# Minibinder design against a Lentzea HicB family antitoxin

The target is a HicB family antitoxin from a type II toxin-antitoxin system of Lentzea, and the sequence used may be just one domain of it. Its binding site combines exposed strands, an acidic helix face and the neighbouring loops.

Target sequence: MSAAVHFESYSEGRANLKTLLDAAEQGRVATLRRDRHTAVVVDSDRMRHFLSSVVPSHASVVPENGGWSVFIPGLPVSADGNSFDEAITEMIDALREYAEDWQARLRDAPNHRENWGIVALIVLSTDEQLQAWLVG

The starting design, a 93-residue minibinder: MSREEKIEQLREAKERLIELLRERLEGFELLEEEVDEENVFARVRFRVGNRSFVVELDGDLEVQYLSARAGKGRPEAEQEEVVEVVRERLRER

All structures and effects described here are computed, and none has been confirmed by experiment. Each round makes its replacements in the best design so far and is compared with that design.

## Binder strands and the target's loops

Round 1 combines F41L and Q64I. Both original residues meet target N111, F41 on binder strand 2 by packing and Q64 on strand 4 by a hydrogen bond. The result is a predicted loss, and the starting design is retained. The variant has no reliable pose. Isoleucine cannot supply glutamine's side-chain hydrogen bond, which may matter, but the two replacements cannot be judged separately.

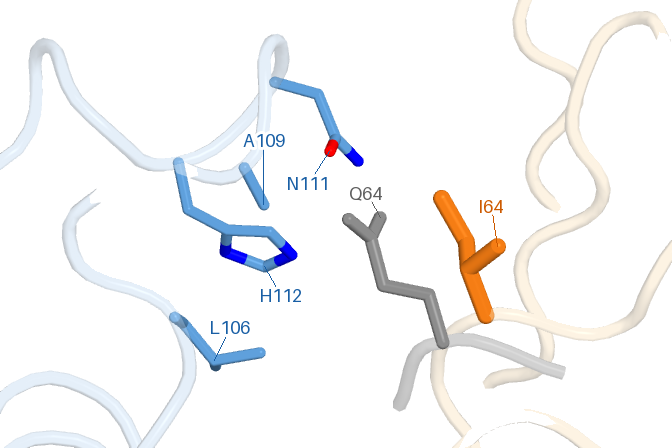
Q64I beside target L106, A109, N111 and H112, with the old side chain in gray, the new one in orange and target residues in blue. In every panel, a dashed line is a polar contact in that particular model; a bond that most other predictions lack is treated as absent in the text.

Round 2 makes two charge reversals, E29K and R69E. Binder E29, on strand 1, only grazes target N65, while loop residue R69 forms a salt bridge with target E90 and packs against D93. Predicted affinity decreases, and the pair is dropped. No trustworthy complex emerges. Repulsion between the new glutamate and the acidic helix is a plausible cause, although E29K may contribute.

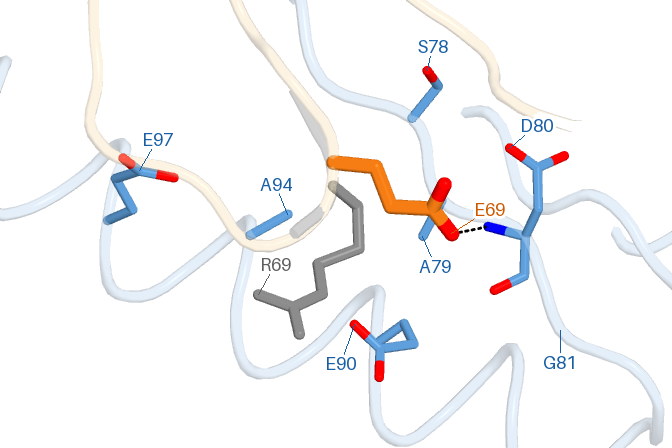
R69E with target S78, D80, E90 and E97.

Round 3 changes two arginines on binder strand 2, with R43V and R45V. R43 lightly touches target G74 and P76, and R45 packs against target F71 and S78, hydrogen bonding to the serine. This variant is expected to be a weaker binder and is set aside. Its placement is uncertain. Valine suits a strand but lacks arginine's reach and polar tip, which could matter at either position.

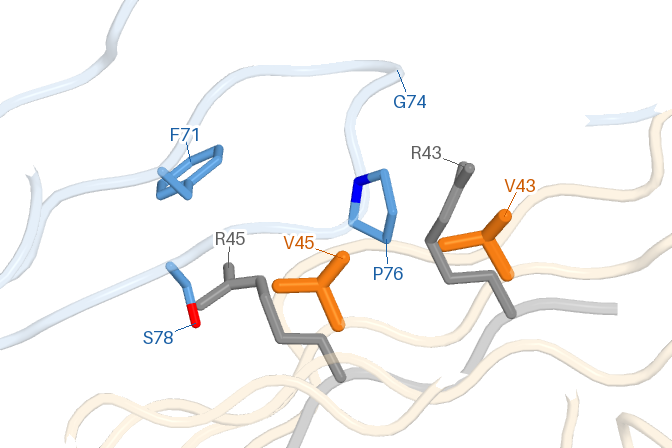
R43V and R45V near target F71, G74, P76 and S78.

Round 4 tests E29N, at the binder glutamate that brushes target N65. Predicted affinity is essentially unchanged, so the starting design stays. The asparagine has no consistent target contact, and binder R47 loses its hydrogen bond to target S69. The negative charge at position 29 appears dispensable, which points tentatively to R69E as the larger problem in round 2.

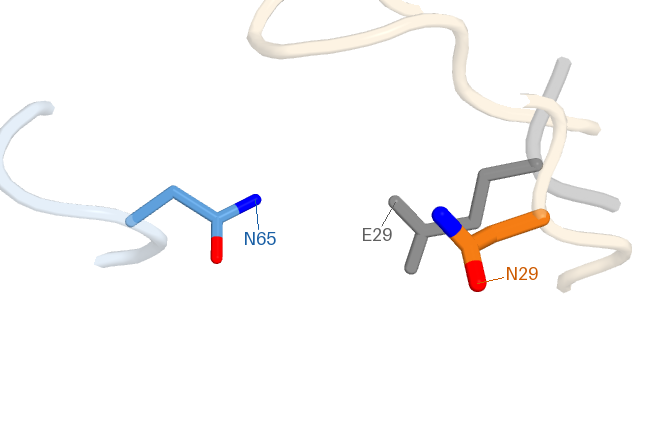
E29N next to target N65.

In round 5, N39R replaces a strand 2 asparagine that has only marginal contact with target P110 and N111. There is no appreciable predicted gain or loss, and it is not adopted. The arginine packs against both residues and adds a salt bridge to target E114. An ion pair at the rim may earn little because water already solvates both charges well.

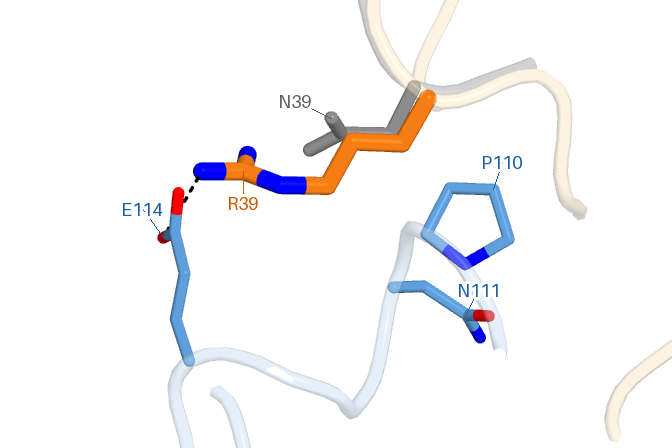
N39R with target P110, N111 and E114.

## Strand 4 and the central contacts

Round 6 introduces Y65R on binder strand 4, where the tyrosine rests against target P76, Y98, D101 and L106. Predicted affinity increases, and this becomes the best design so far. The arginine still packs against P76 and Y98, and it adds a hydrogen bond to the P76 backbone and a salt bridge to D101. Its long stem probably replaces some of the ring's packing while its tip satisfies the acid. Elsewhere, binder R51 gains a salt bridge to target D80 and several hydrogen bonds rearrange.

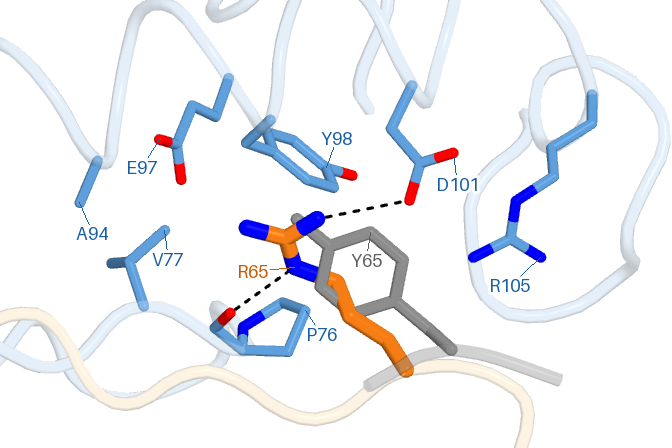
Y65R among target P76, Y98, D101 and R105.

Round 7 places arginine next door, with Q64R. Binder Q64 now hydrogen bonds to target N111 and H112, packs against L106 and makes a backbone hydrogen bond with R105. The outcome is a large predicted loss, and the glutamine stays. The variant cannot be placed with confidence. This spot may need a compact amide that both donates and accepts hydrogen bonds, which neither arginine nor the earlier isoleucine provides.

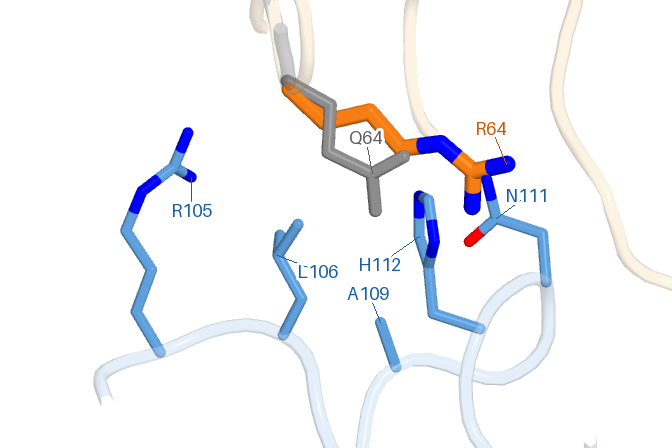
Q64R, laid onto the earlier design's pose, with target R105, L106, N111 and H112.

Round 8 pairs R45K with F53Q. Binder R45 lies against target F71, and F53, on strand 3, has slight contact with target S78. The variant is expected to be a much weaker binder, and neither replacement is kept. No dependable pose is found. Lysine preserves the charge but lacks arginine's flat guanidinium group, and removing the phenylalanine could unsettle the binder's own fold. Either might be responsible.

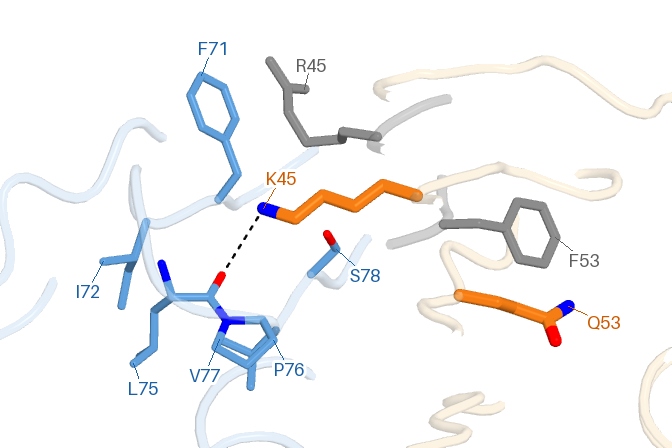
R45K and F53Q near target F71, P76, V77 and S78.

Round 9 brings together A42L and A68G. Binder A42, on strand 2, has no persistent target contact, and loop residue A68 just reaches target S78. The pair gives a large predicted gain, and both replacements carry forward. Direct contacts do not explain it, since L42 remains off the interface and G68 barely meets S78. Binder V54 gains packing against target V77, while Q64 loses contacts with target L106 and H112. Leucine might improve the binder's internal packing, or glycine might let the loop settle against the target, but neither is tested alone.

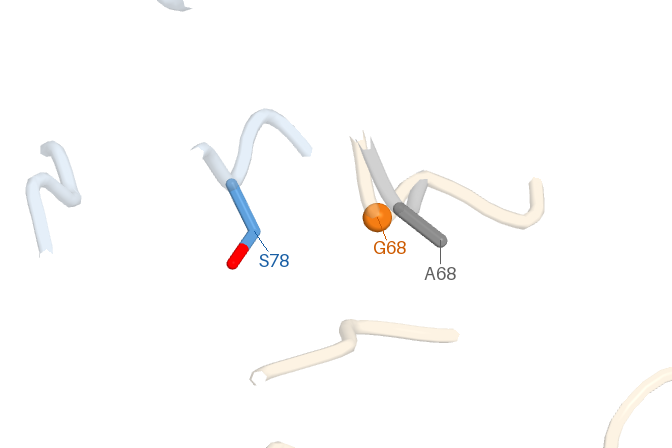
A68G beside target S78.

## The binder's periphery

Round 10 shortens an acidic side chain on binder strand 1 with E33D. The glutamate makes no regular contact with the target. Predicted affinity stays about level, and the replacement is not taken up. The aspartate is also away from the target, so little effect is unsurprising, although binder R47 picks up a salt bridge to target D80.

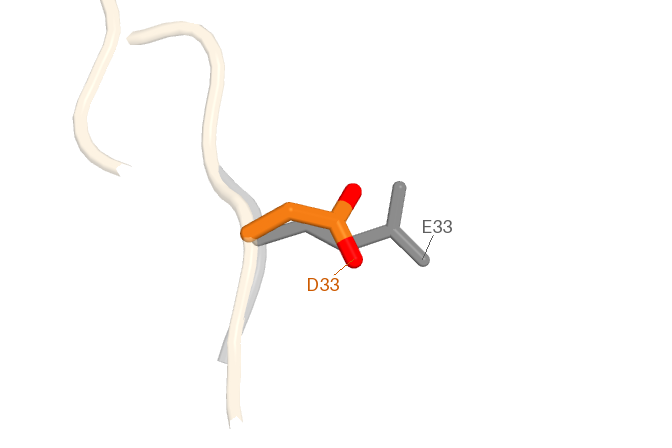
E33D, with no target residue close enough to be drawn.

Round 11 makes G27D, at a binder loop glycine that likewise has no lasting target contact. The design is expected to be a stronger binder and takes over as the best design so far. D27 makes no steady contact either. Binder S52, however, trades a hydrogen bond to target S78 for bonds to target E64 and S69. The effect is presumably indirect, perhaps through a less flexible loop, and the contacts do not establish its cause.

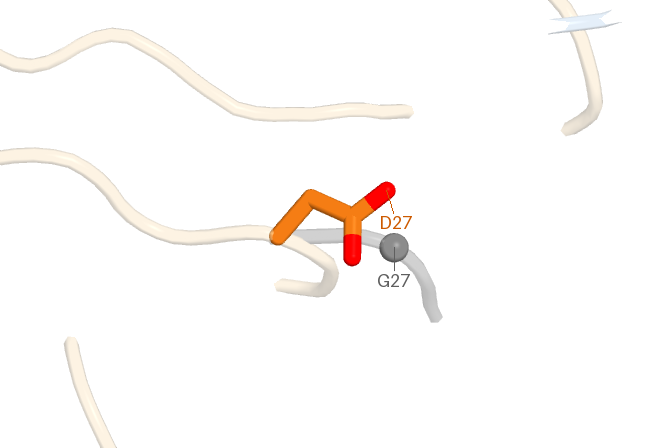
G27D, with the old binder laid onto the new pose and no target residue near enough to show.

## Around the target's exposed strands

Round 12 tries R74M in the binder loop that follows strand 4. R74 forms a salt bridge with target D80, hydrogen bonds to N82 and the backbones of target N65 and G66, and packs along D80, G81 and N82. Predicted affinity decreases sharply, so the arginine remains. The variant yields no convincing pose. Methionine is long and flexible but has neither charge nor side-chain hydrogen bond donors, and this polar site probably needs them.

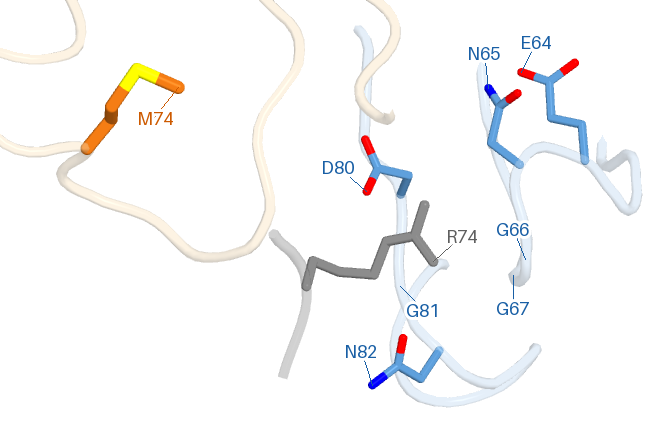
R74M, laid onto the earlier design's pose, near target N65, G66, D80 and N82.

In round 13, R43Q replaces a binder arginine that now hydrogen bonds to the backbones of target P73 and G74 and packs against G74 and L75. This is a predicted loss and is not carried forward. The glutamine only skims target L75 and P76. Binder R47 gains contacts, but R51 loses its salt bridge and S52 its bonds to target E64 and S69. Glutamine, like the valine tried earlier, is probably too short to reach those backbone carbonyls.

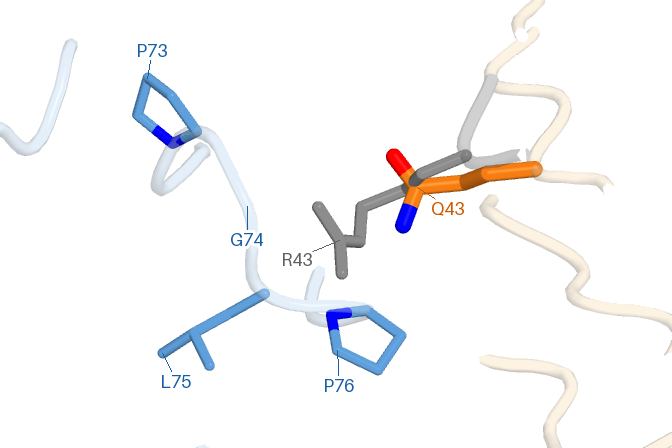
R43Q with target P73, G74, L75 and P76.

Round 14 uses R74L, at the binder arginine that ties target D80 and N82 to the loop at N65 and G66. A much weaker binder is expected, and the best design so far stands. Leucine holds no steady contact with the target, and the polar contacts of binder R51 and S52 are eroded too. As with methionine, a hydrophobic side chain appears unable to replace the guanidinium network.

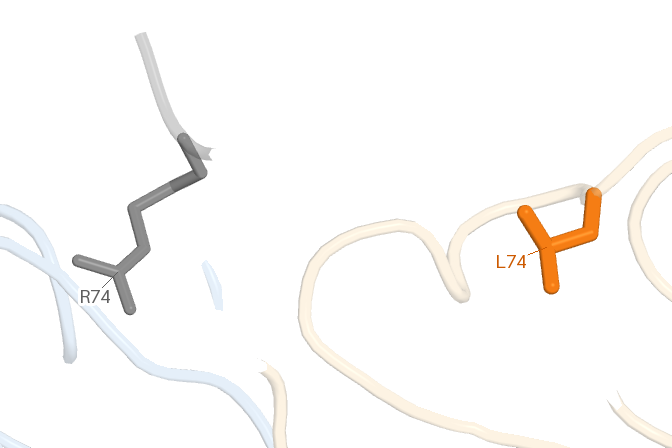
R74L, with the old binder laid onto the new pose and no target residue within drawing range.

Round 15 combines R45E and G71S. Binder R45 now has a salt bridge to target E64 as well as packing against F71, and binder loop residue G71 makes a backbone-to-backbone hydrogen bond with target D80. The predicted loss is large, and both are discarded. The binding mode is unresolved. Glutamate could be repelled by target E64, and serine could crowd the backbone pairing, but their shares are unknown.

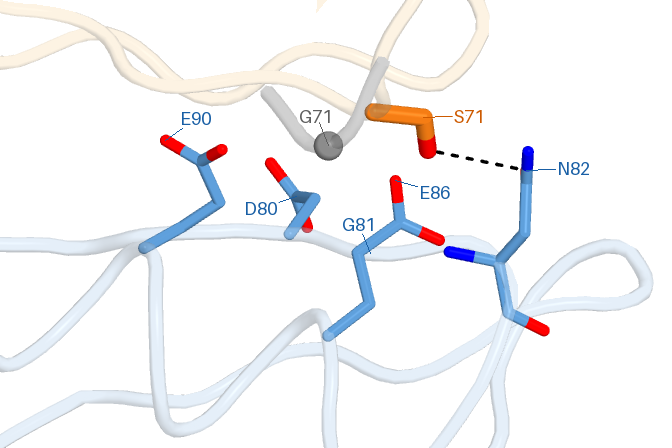
G71S near target D80, G81, N82 and E90.

Round 16 makes S52D on binder strand 3. The serine hydrogen bonds to target E64 and S69 and has backbone hydrogen bonds with S78 and D80. Predicted affinity falls steeply, so the serine is kept. No credible pose is obtained. Aspartate would put a negative charge close to target E64 and D80 and remove a hydroxyl donor, a likely double penalty.

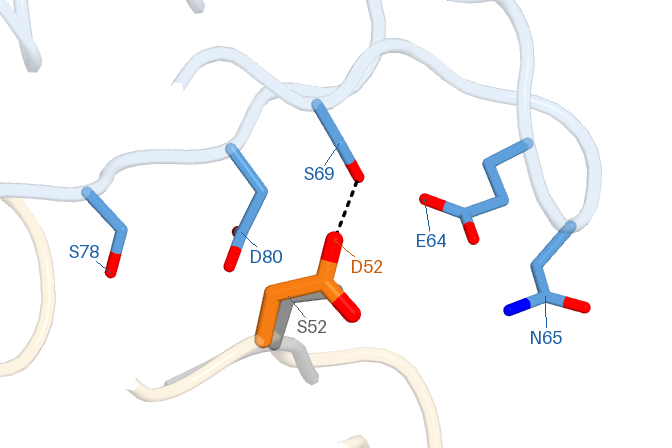
S52D among target E64, S69, S78 and D80.

Round 17 tests G71Y, at the binder glycine whose backbone pairs with target D80. The result is a large predicted loss, and it is rejected. The pose shifts: the tyrosine's backbone now pairs with target P76 and S78, and it packs against P76, V77, E97, Y98 and D101, with a hydrogen bond to D101. Binder N39 and R51 lose contacts. The original pose seems to have little room for a side chain here, which would also fit the serine variant. Extensive new contacts need not make up for a displaced interface.

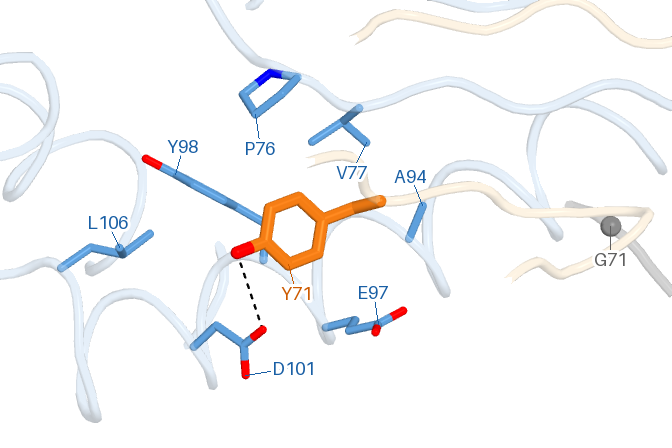
G71Y, with the old binder laid onto the new pose, near target P76, V77, E97, Y98 and D101.

Round 18 pairs R45H with R69H. Binder R45 contacts target E64 and F71. Binder R69 pairs its backbone with target S78 and D80, packs against A79 and the helix, and forms salt bridges with E90, D93 and E97. Predicted affinity decreases, and both arginines stay. H45 still packs against F71 and adds a hydrogen bond to the target L75 backbone, while H69 keeps the backbone pairing and packing. The salt bridges at both positions disappear. Histidine is shorter and mostly neutral, so lost charge pairing is a likely cause, though it cannot be assigned to either position alone.

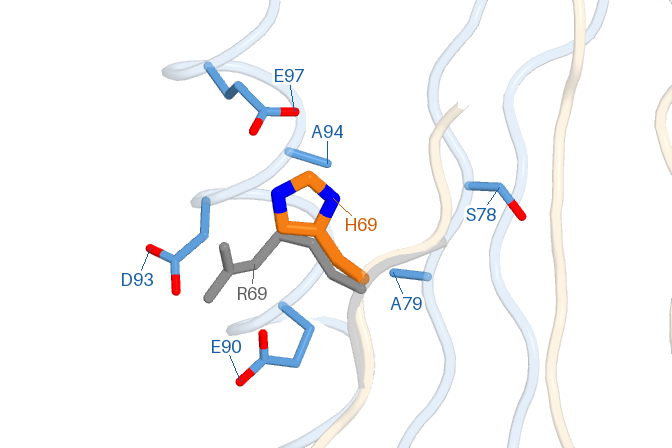
R45H and R69H are tried together, and R69H is shown with target S78, A79, E90, D93 and E97.

## The resulting interface

The best design overall comes from round 11 and carries G27D, A42L, Y65R and A68G. It is expected to be a much stronger binder than the starting design, and its interface is predicted with confidence.

Final sequence: MSREEKIEQLREAKERLIELLRERLEDFELLEEEVDEENVFLRVRFRVGNRSFVVELDGDLEVQRLSGRAGKGRPEAEQEEVVEVVRERLRER

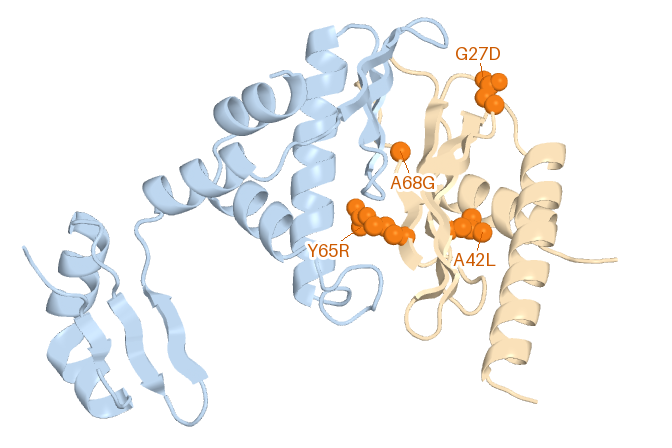
The whole final complex, with the target in pale blue, the binder in pale orange and the side chains that differ from the start as orange spheres.

The predictions favor a binder that pairs its backbone with the target strand at S78 and D80, through binder S52, R69 and G71, and surrounds that pairing with long, positive side chains. Single replacements support arginine at binder position 74 for target D80 and N82, at 65 for target D101 and P76, and at 43 for the backbone of target P73 and G74. Binder R69, facing the acidic helix, and R45, by target E64 and F71, also look worth keeping, although both are changed only in pairs.

Other positions appear to need smaller, neutral residues: serine at binder 52, glycine at 71 and glutamine at 64, beside target N111. Binder L31 and V54 supply hydrophobic packing against target F71 and P73 and against P76 and V77, respectively, but neither is varied. L42 and G68 are favored as a pair, and D27 on its own, for reasons the contacts leave open.

The predictions argue against acids facing target E64, D80 or the acidic helix, hydrophobic residues at binder 74 and bulk at binder 71. Positive charge is not favored everywhere: arginine at binder 64 brings a large predicted loss, and at 39, on the rim, it makes no clear difference.